# Shaping a nanobody against fire ant venom allergen 4

Our target is venom allergen 4, a protein from the venom of the tropical fire ant, Solenopsis geminata. The site we are looking at combines a helix near the start of the chain, the loop that follows it and the lysine-rich tail at the far end.

The target sequence: VDIKELKIMNRILEKCIRTVPKGENDPINPLKNVNVLYCAFSKRGIFTPKGVNTKQYINYCEKTIINPADIKQCKKLISKCIKKVYDRPGPIIERSKNLLSCVLKKGVLELTVYGKKK

The starting binder, a nanobody of 123 residues: QLQLQESGPGLVKPSETLSLTCTVSGGSINTYGYYWSWIRQPPGKGLEWIGHIYYSGNTNYNPSLENRVTISVDTSKNQFSLKLSSVTAADTAVYYCARNLGLTTNPEYFLYRGQGTLVTVSS

Folding the sequences together gives this model.
Amino acid sequence: VDIKELKIMNRILEKCIRTVPKGENDPINPLKNVNVLYCAFSKRGIFTPKGVNTKQYINYCEKTIINPADIKQCKKLISKCIKKVYDRPGPIIERSKNLLSCVLKKGVLELTVYGKKK
Amino acid sequence: QLQLQESGPGLVKPSETLSLTCTVSGGSINTYGYYWSWIRQPPGKGLEWIGHIYYSGNTNYNPSLENRVTISVDTSKNQFSLKLSSVTAADTAVYYCARNLGLTTNPEYFLYRGQGTLVTVSS
Repeated sequence: VDIKELKIMNRILEKCIRTVPKGENDPINPLKNVNVLYCAFSKRGIFTPKGVNTKQYINYCEKTIINPADIKQCKKLISKCIKKVYDRPGPIIERSKNLLSCVLKKGVLELTVYGKKK
Repeated sequence: QLQLQESGPGLVKPSETLSLTCTVSGGSINTYGYYWSWIRQPPGKGLEWIGHIYYSGNTNYNPSLENRVTISVDTSKNQFSLKLSSVTAADTAVYYCARNLGLTTNPEYFLYRGQGTLVTVSS
């Protein structure tokens, strides 16, 4: 866990929550909202118009997770989502959002300090 | 800029109900995505999560306290509150209100919290 990074990311998340378009089907938890996450990782430089920096994204698990076994699981799940959905052809923005959707479905958020432990 | 302020009696008698209010300014309680939390720190001990409420009214409580805790929201006053019934000396603590992103129950990651208010349970 990196408290300095958490402070930075929390400010970015709050800005993204305010600024992304709102929809009727938005999840109650904004950290499960793909548009919020896309905005936040874009502002952090991990997602770019030229694509996702996959090494930085995978390593971001170390910034938000306390338990070393959960860090390893986080990296494994993100890597699986990259191969499954991001490495397919298509527009970069859609592939990036599909990656985030895959990562959310795999329960990665619940491994982080933002999630409720199972 | 968001501000959270705890208010309520600093002294509560044993067996009575501890009642605190958190007044929120610089932001709305009715804001999508935020959980509104109560935490406490007994003297010489670590922070303990009491519970939280989402603006829609959904609550989660610490299992060790859940039979004695009620958290509620008053959106018209932009406030949320804590009631802890049947208090004992063990409930003496500094009480904080907080706003969180996500569902964390670990108080070390509650980065937006009030100044705290001491509540003493004494005869």

All structures and outcomes here are computed rather than measured, with each effect judged by comparing predicted interfaces. The starting design has no reliable predicted position on the target.

Mutations are always in the binder, whose three recognition loops are CDR1, CDR2 and CDR3. Residues are numbered sequentially along each chain, without an antibody numbering scheme.

## Y34P and L103S

Will the target be bound less tightly after Y34P in CDR1 and L103S in CDR3? No, the prediction is that it is bound more tightly, and a definite pose emerges.

The binder's new S103 hydrogen bonds to target N29, and its backbone pairs with that of target Y114. Binder P34 makes no consistent contact. A small polar residue may suit this spot better than leucine, though we cannot separate the two mutations. This mutant becomes the best design so far.

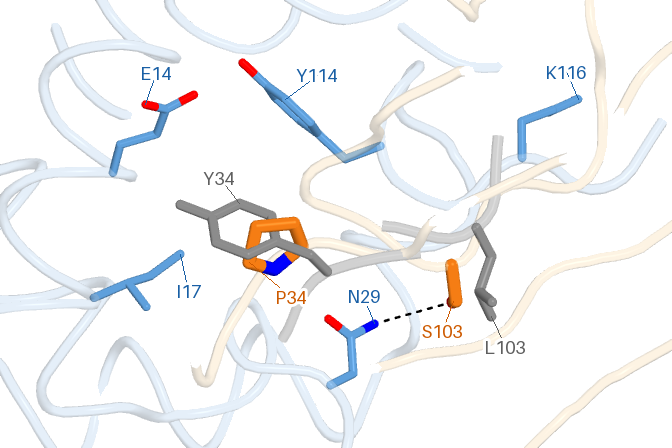
L103S and Y34P are shown with old side chains in gray, new ones in orange, and target E14, I17, N29, Y114 and K116 in blue. In every panel, a dashed line is a polar contact in that particular model; the description keeps to bonds found in a majority of the models.

## Y35G, S103G and N106D

Is Y35G in CDR1, with S103G and N106D in CDR3, an upgrade over the best design so far? No, for predicted binding it's a sideways move.

Removing the binder's Y35 ring ends its packing on target N29. Binder G103 keeps the backbone bond to target Y114, and D106 lies against target K118 as the asparagine did. Elsewhere the binder gains packing on target I17, I28 and N29, but loses a salt bridge and packing at target E14. Gains and losses may simply cancel, and the mutant is set aside.

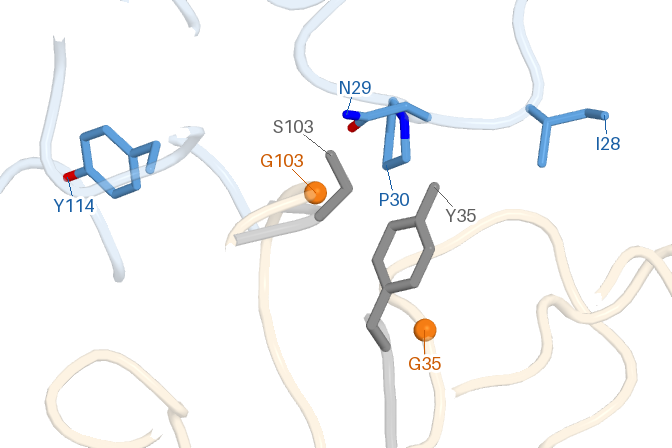
S103G and Y35G are shown with target I28, N29, P30 and Y114.

## G33V

Does binding survive G33V in CDR1 intact? No, it is predicted to weaken sharply.

Binder G33 only grazes target I17 and P30, yet with valine there the nanobody can no longer be placed reliably. Glycine takes little room and allows backbone angles that a branched residue resists, and either property could matter here. The glycine stays.

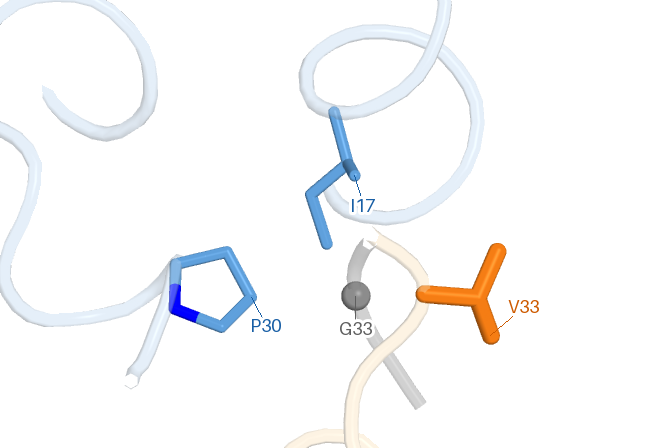
G33V is shown with target I17 and P30.

## P34Y, T104S and N106D

Will the grip loosen if P34Y restores the CDR1 tyrosine while T104S and N106D alter CDR3? No, the modelled grip tightens.

Where proline had no lasting contact, binder Y34 rests against target E14 and hydrogen bonds to it. Binder S104 retains threonine's contacts with target Y114, G115 and K116, and adds a hydrogen bond to the backbone of target V113. Binder T105 now pairs its backbone with target K116, and binder Y109 reaches target V1 and I3.

Binder D106 only brushes target K116 and K118, whereas asparagine packed on the latter, although a negative charge should suit these lysines. A closer fit along the tail may explain the gain, but no single mutation can claim it. All three are carried forward.

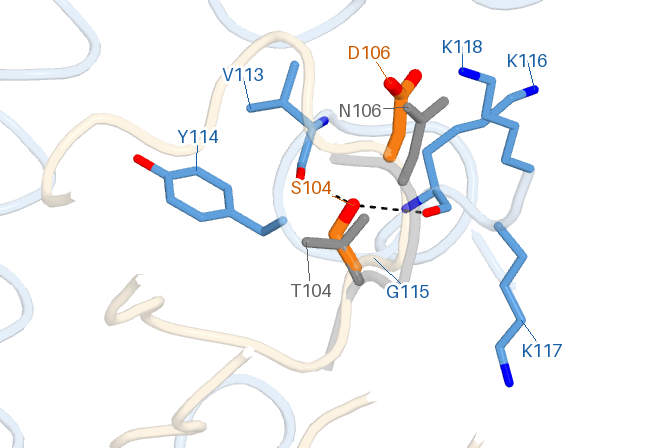
T104S and N106D are shown with the target's tail, V113 through K118.

## L101R and S104L

Are L101R and S104L, both in CDR3, an upgrade? No, they are a steep downgrade in predicted binding.

Binder L101 had been lying against N10, L13 and E14 of the target helix, while binder S104 bonded to the tail's backbone. The mutant has no dependable pose. Arginine brings a charge to a partly greasy patch, and leucine replaces a small hydroxyl-bearing side chain with hydrocarbon bulk. Either could be responsible, and neither is kept.

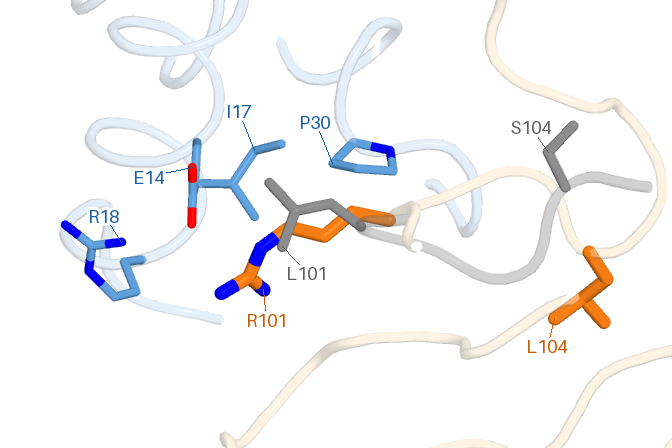
L101R and S104L are shown with target E14, I17, R18 and P30, the old binder laid onto the new pose.

## E108F and Y109G

Does binding come through E108F and Y109G in CDR3 unharmed? No, it weakens in the prediction.

Binder F108 settles against target I66, which glutamate scarcely reached. But binder Y109 had covered target V1, I3, I66 and V113, and glycine leaves only a faint touch on V113. Binder Y112 picks up target N10, while binder S104 loses its bonds to target V113 and Y114. Apparently a ring next door cannot replace one that spans this hydrophobic cluster. We drop both mutations.

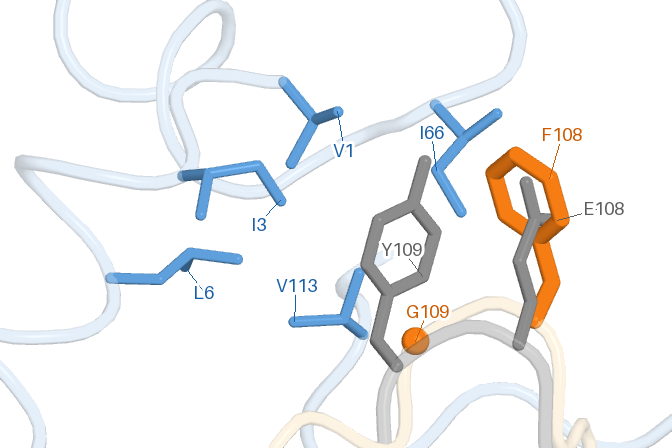
Y109G and E108F are shown with target V1, I3, L6, I66 and V113.

## N58I and S103G

Will the target be held less tightly after N58I in CDR2 and S103G in CDR3? No, it is predicted to be held slightly more tightly.

Binder I58 just reaches target I28, where asparagine had no regular partner. At binder position 103, the backbone bond to target Y114 gives way to one with target K117. Binder G102 gains a backbone hydrogen bond to target N29, while binder L101 slips off target N10. The small benefit could come from a more pliable loop, the new hydrophobic touch, or both. This is now the best design so far.

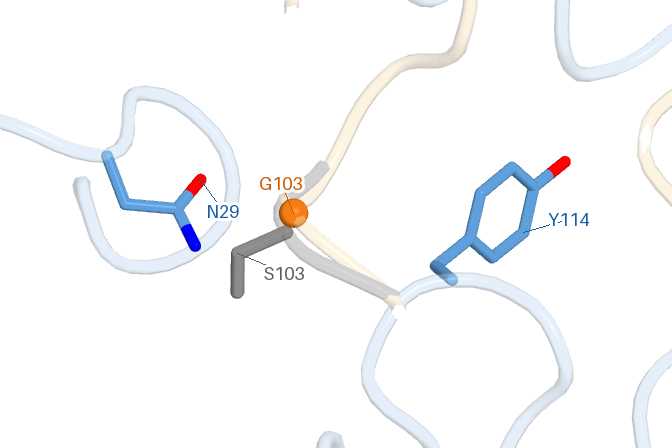
S103G is shown with target N29 and Y114.

## G33F and Y35G

Do G33F and Y35G in CDR1 improve on that design? No, computed binding is far worse.

Binder G33 and Y35 had only light contact, with target P30 and N29 respectively, but the mutant finds no convincing placement. Phenylalanine may disturb the loop as valine seemed to, although losing the tyrosine could contribute too. Both are discarded.

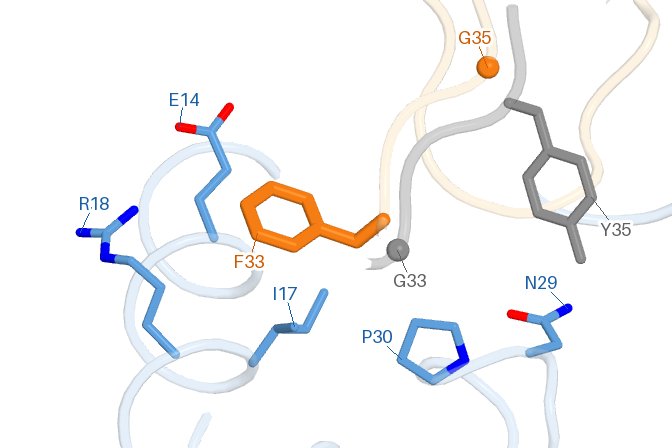
G33F and Y35G are shown with target E14, I17, R18, N29 and P30.

## E108G and Y109L

Does binding withstand E108G and Y109L in CDR3? No, it is expected to weaken greatly.

Binder E108 by now rests on target I66, and glycine gives that up. Binder L109 still covers target I66 and V113 but misses V1 and I3. Hydrogen bonds to target E14, V113 and K117 also vanish, though binder Y32 gains one to the backbone of target P27. Leucine may be too short to stand in for tyrosine, and the glycine may loosen the loop. Neither goes forward.

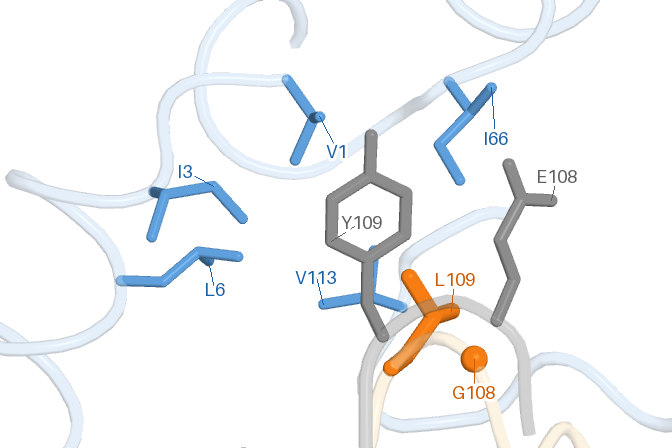
Y109L and E108G are shown with target V1, I3, L6, I66 and V113.

## N60D

Will the target be bound less tightly after N60D in CDR2? Yes, less tightly, according to the prediction.

Neither asparagine nor aspartate here keeps contact with the target. Nearby, binder Y55 takes over from Y54 in packing on target I28 and bonding to its backbone, and binder Y112 meets target N10. The added charge may shift CDR2, but the contacts do not clearly explain the loss. The asparagine stays.

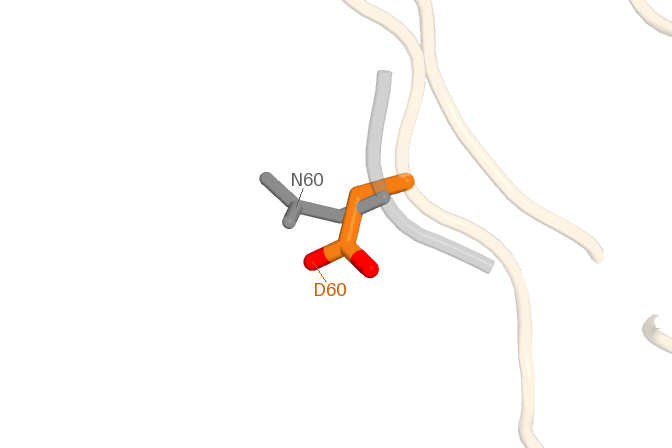
N60D is shown, with no target residue near enough to draw.

## Y35G

Is Y35G on its own an upgrade? No, it's a predicted downgrade.

Binder Y35 merely skims target N29, and glycine loses even that. The wider changes are more telling: binder Y34, Y54 and G102 lose their hydrogen bonds to target E14, I28 and N29, while binder Y32 picks up target D26, P27 and N33. The ring may brace the surrounding loops. If so, its companions or the different background may have masked the cost in the earlier triple mutant. We retain the tyrosine.

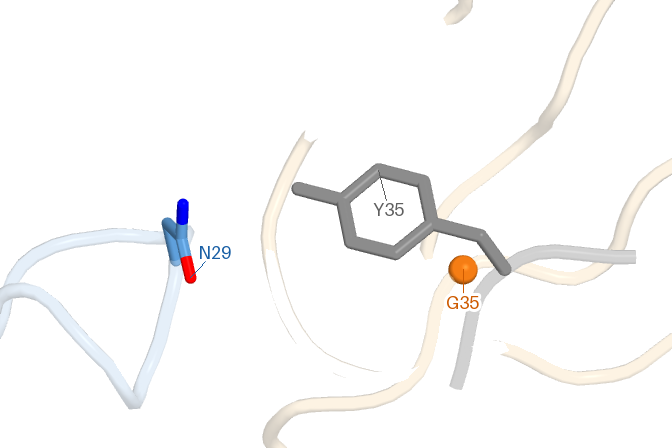
Y35G is shown with target N29.

## T105P

Does binding survive T105P in CDR3? No, predicted binding falls steeply.

Binder T105 pairs backbone to backbone with target K116 and hydrogen bonds to the backbone of target K118. With proline, no trustworthy pose remains. Proline has neither a backbone NH nor a hydroxyl, and it restricts the chain's shape, so it probably breaks the pairing with the tail. The threonine stays.

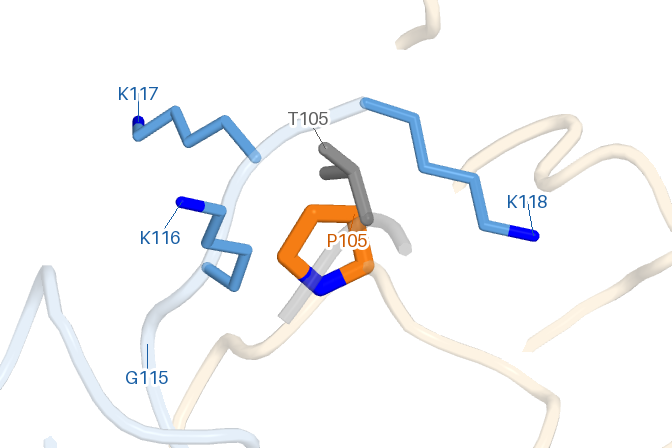
T105P is shown with target G115, K116, K117 and K118.

## Y32W and G33I

Will the hold slacken after Y32W and G33I in CDR1? Yes, the modelled hold is weaker.

Binder Y32 lies across target I17, K22 and P30, whereas tryptophan misses P30. Binder I33 presses on target I17, in place of glycine's light touch on P30. Binder Y34 switches its hydrogen bond from target E14 to R18, and binder Y54 loses its bond to target I28, despite new packing on target I28 and N10. A side chain can therefore fit at position 33, at least beside tryptophan, but the pair seems to displace its neighbours. Neither is adopted.

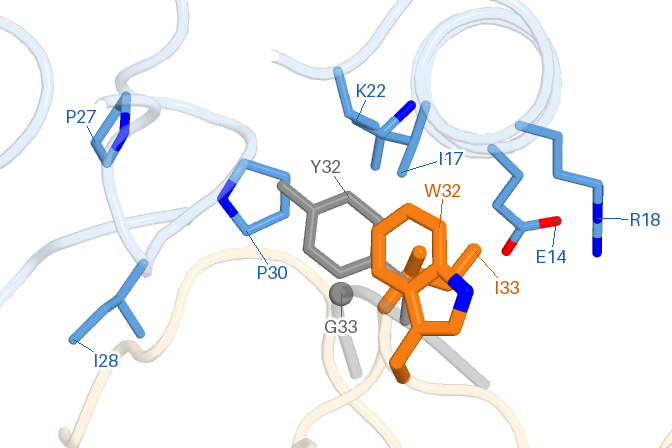
Y32W and G33I are shown with target E14, I17, R18, K22, I28 and P30.

## G102I and D106E

Are G102I and D106E in CDR3 a step up? No, they are a long step down in predicted binding.

Binder G102 had bonded through its backbone to target N29, and binder D106 had rested against target K116 and K118. The mutant cannot be positioned with confidence. Since glutamate preserves the charge, crowding by isoleucine is the likelier cause, but the pair does not prove it. Both are left behind.

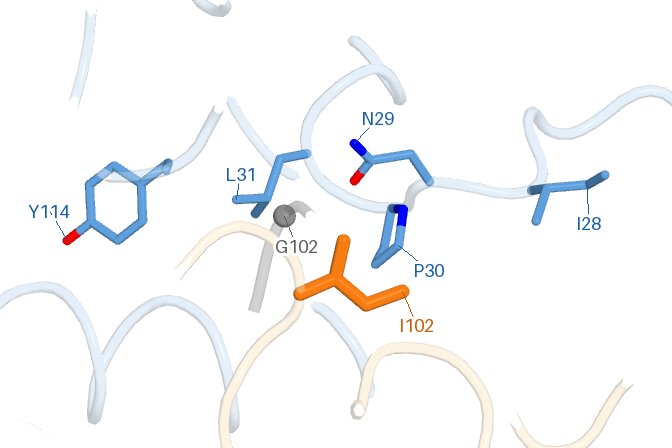
G102I is shown with target I28, N29, P30, L31 and Y114.

## S56R

Does binding survive S56R in CDR2 intact? Yes, and it is predicted to improve.

Neither serine nor arginine at this position makes a persistent contact with the target, so direct contacts do not explain the gain. The mutation is kept.

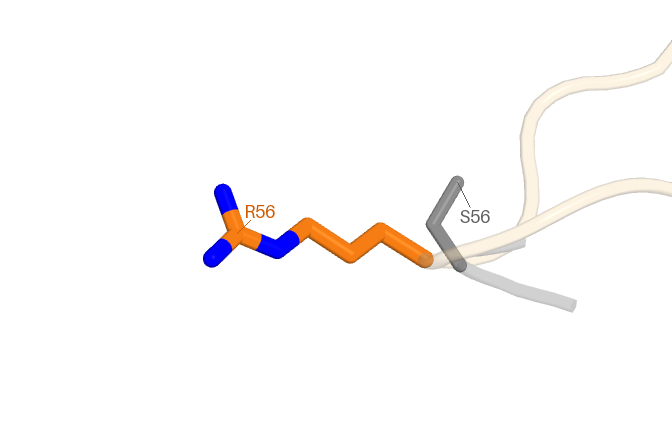
S56R is shown, with no target residue near enough to draw.

## What this target asks of a binder

The S56R mutant is the best design overall. It differs from the start by S56R, N58I, L103G, T104S and N106D. Its predicted binding is far better than the start's, though confidence in the interface is only moderate.

Its sequence: QLQLQESGPGLVKPSETLSLTCTVSGGSINTYGYYWSWIRQPPGKGLEWIGHIYYRGITNYNPSLENRVTISVDTSKNQFSLKLSSVTAADTAVYYCARNLGGSTDPEYFLYRGQGTLVTVSS

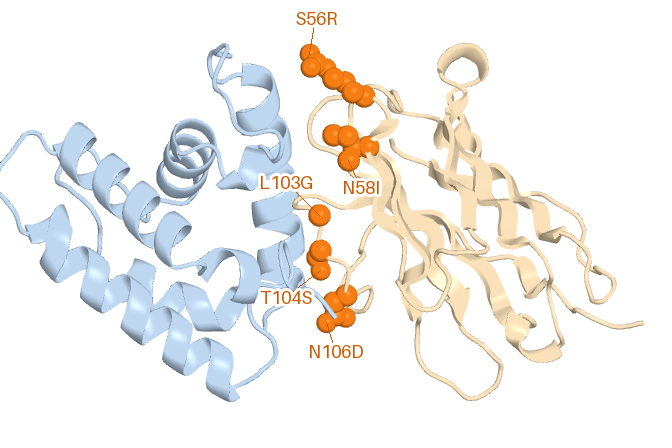
The whole final complex is shown with the target in pale blue, the binder in pale orange and the side chains changed from the start as orange spheres.

The predictions favor a CDR3 that follows the backbone of the target's tail. Small hydroxyl-bearing residues at binder positions 104 and 105 supply hydrogen bonds along it, while glycines at 102 and 103 offer their backbones to target N29 and K117. Binder D106 sits against target K116, although its separate value is untested.

Around that stretch, they favor hydrophobic and aromatic side chains. Binder L101 and L111 lie on the first helix, and binder Y109 spans target V1, I3, I66 and V113. Binder Y32 covers target I17, K22 and P30, binder Y34 meets target E14, and binder Y54 and I58 share target I28. They also prefer binder G33, Y35, R56 and N60, which make little or no direct contact.

The changes to avoid, some seen only in pairs, are bulk at binder positions 33, 102 or 104, arginine at 101, proline at 105, aspartate at 60, and loss of the ring at 35 or 109.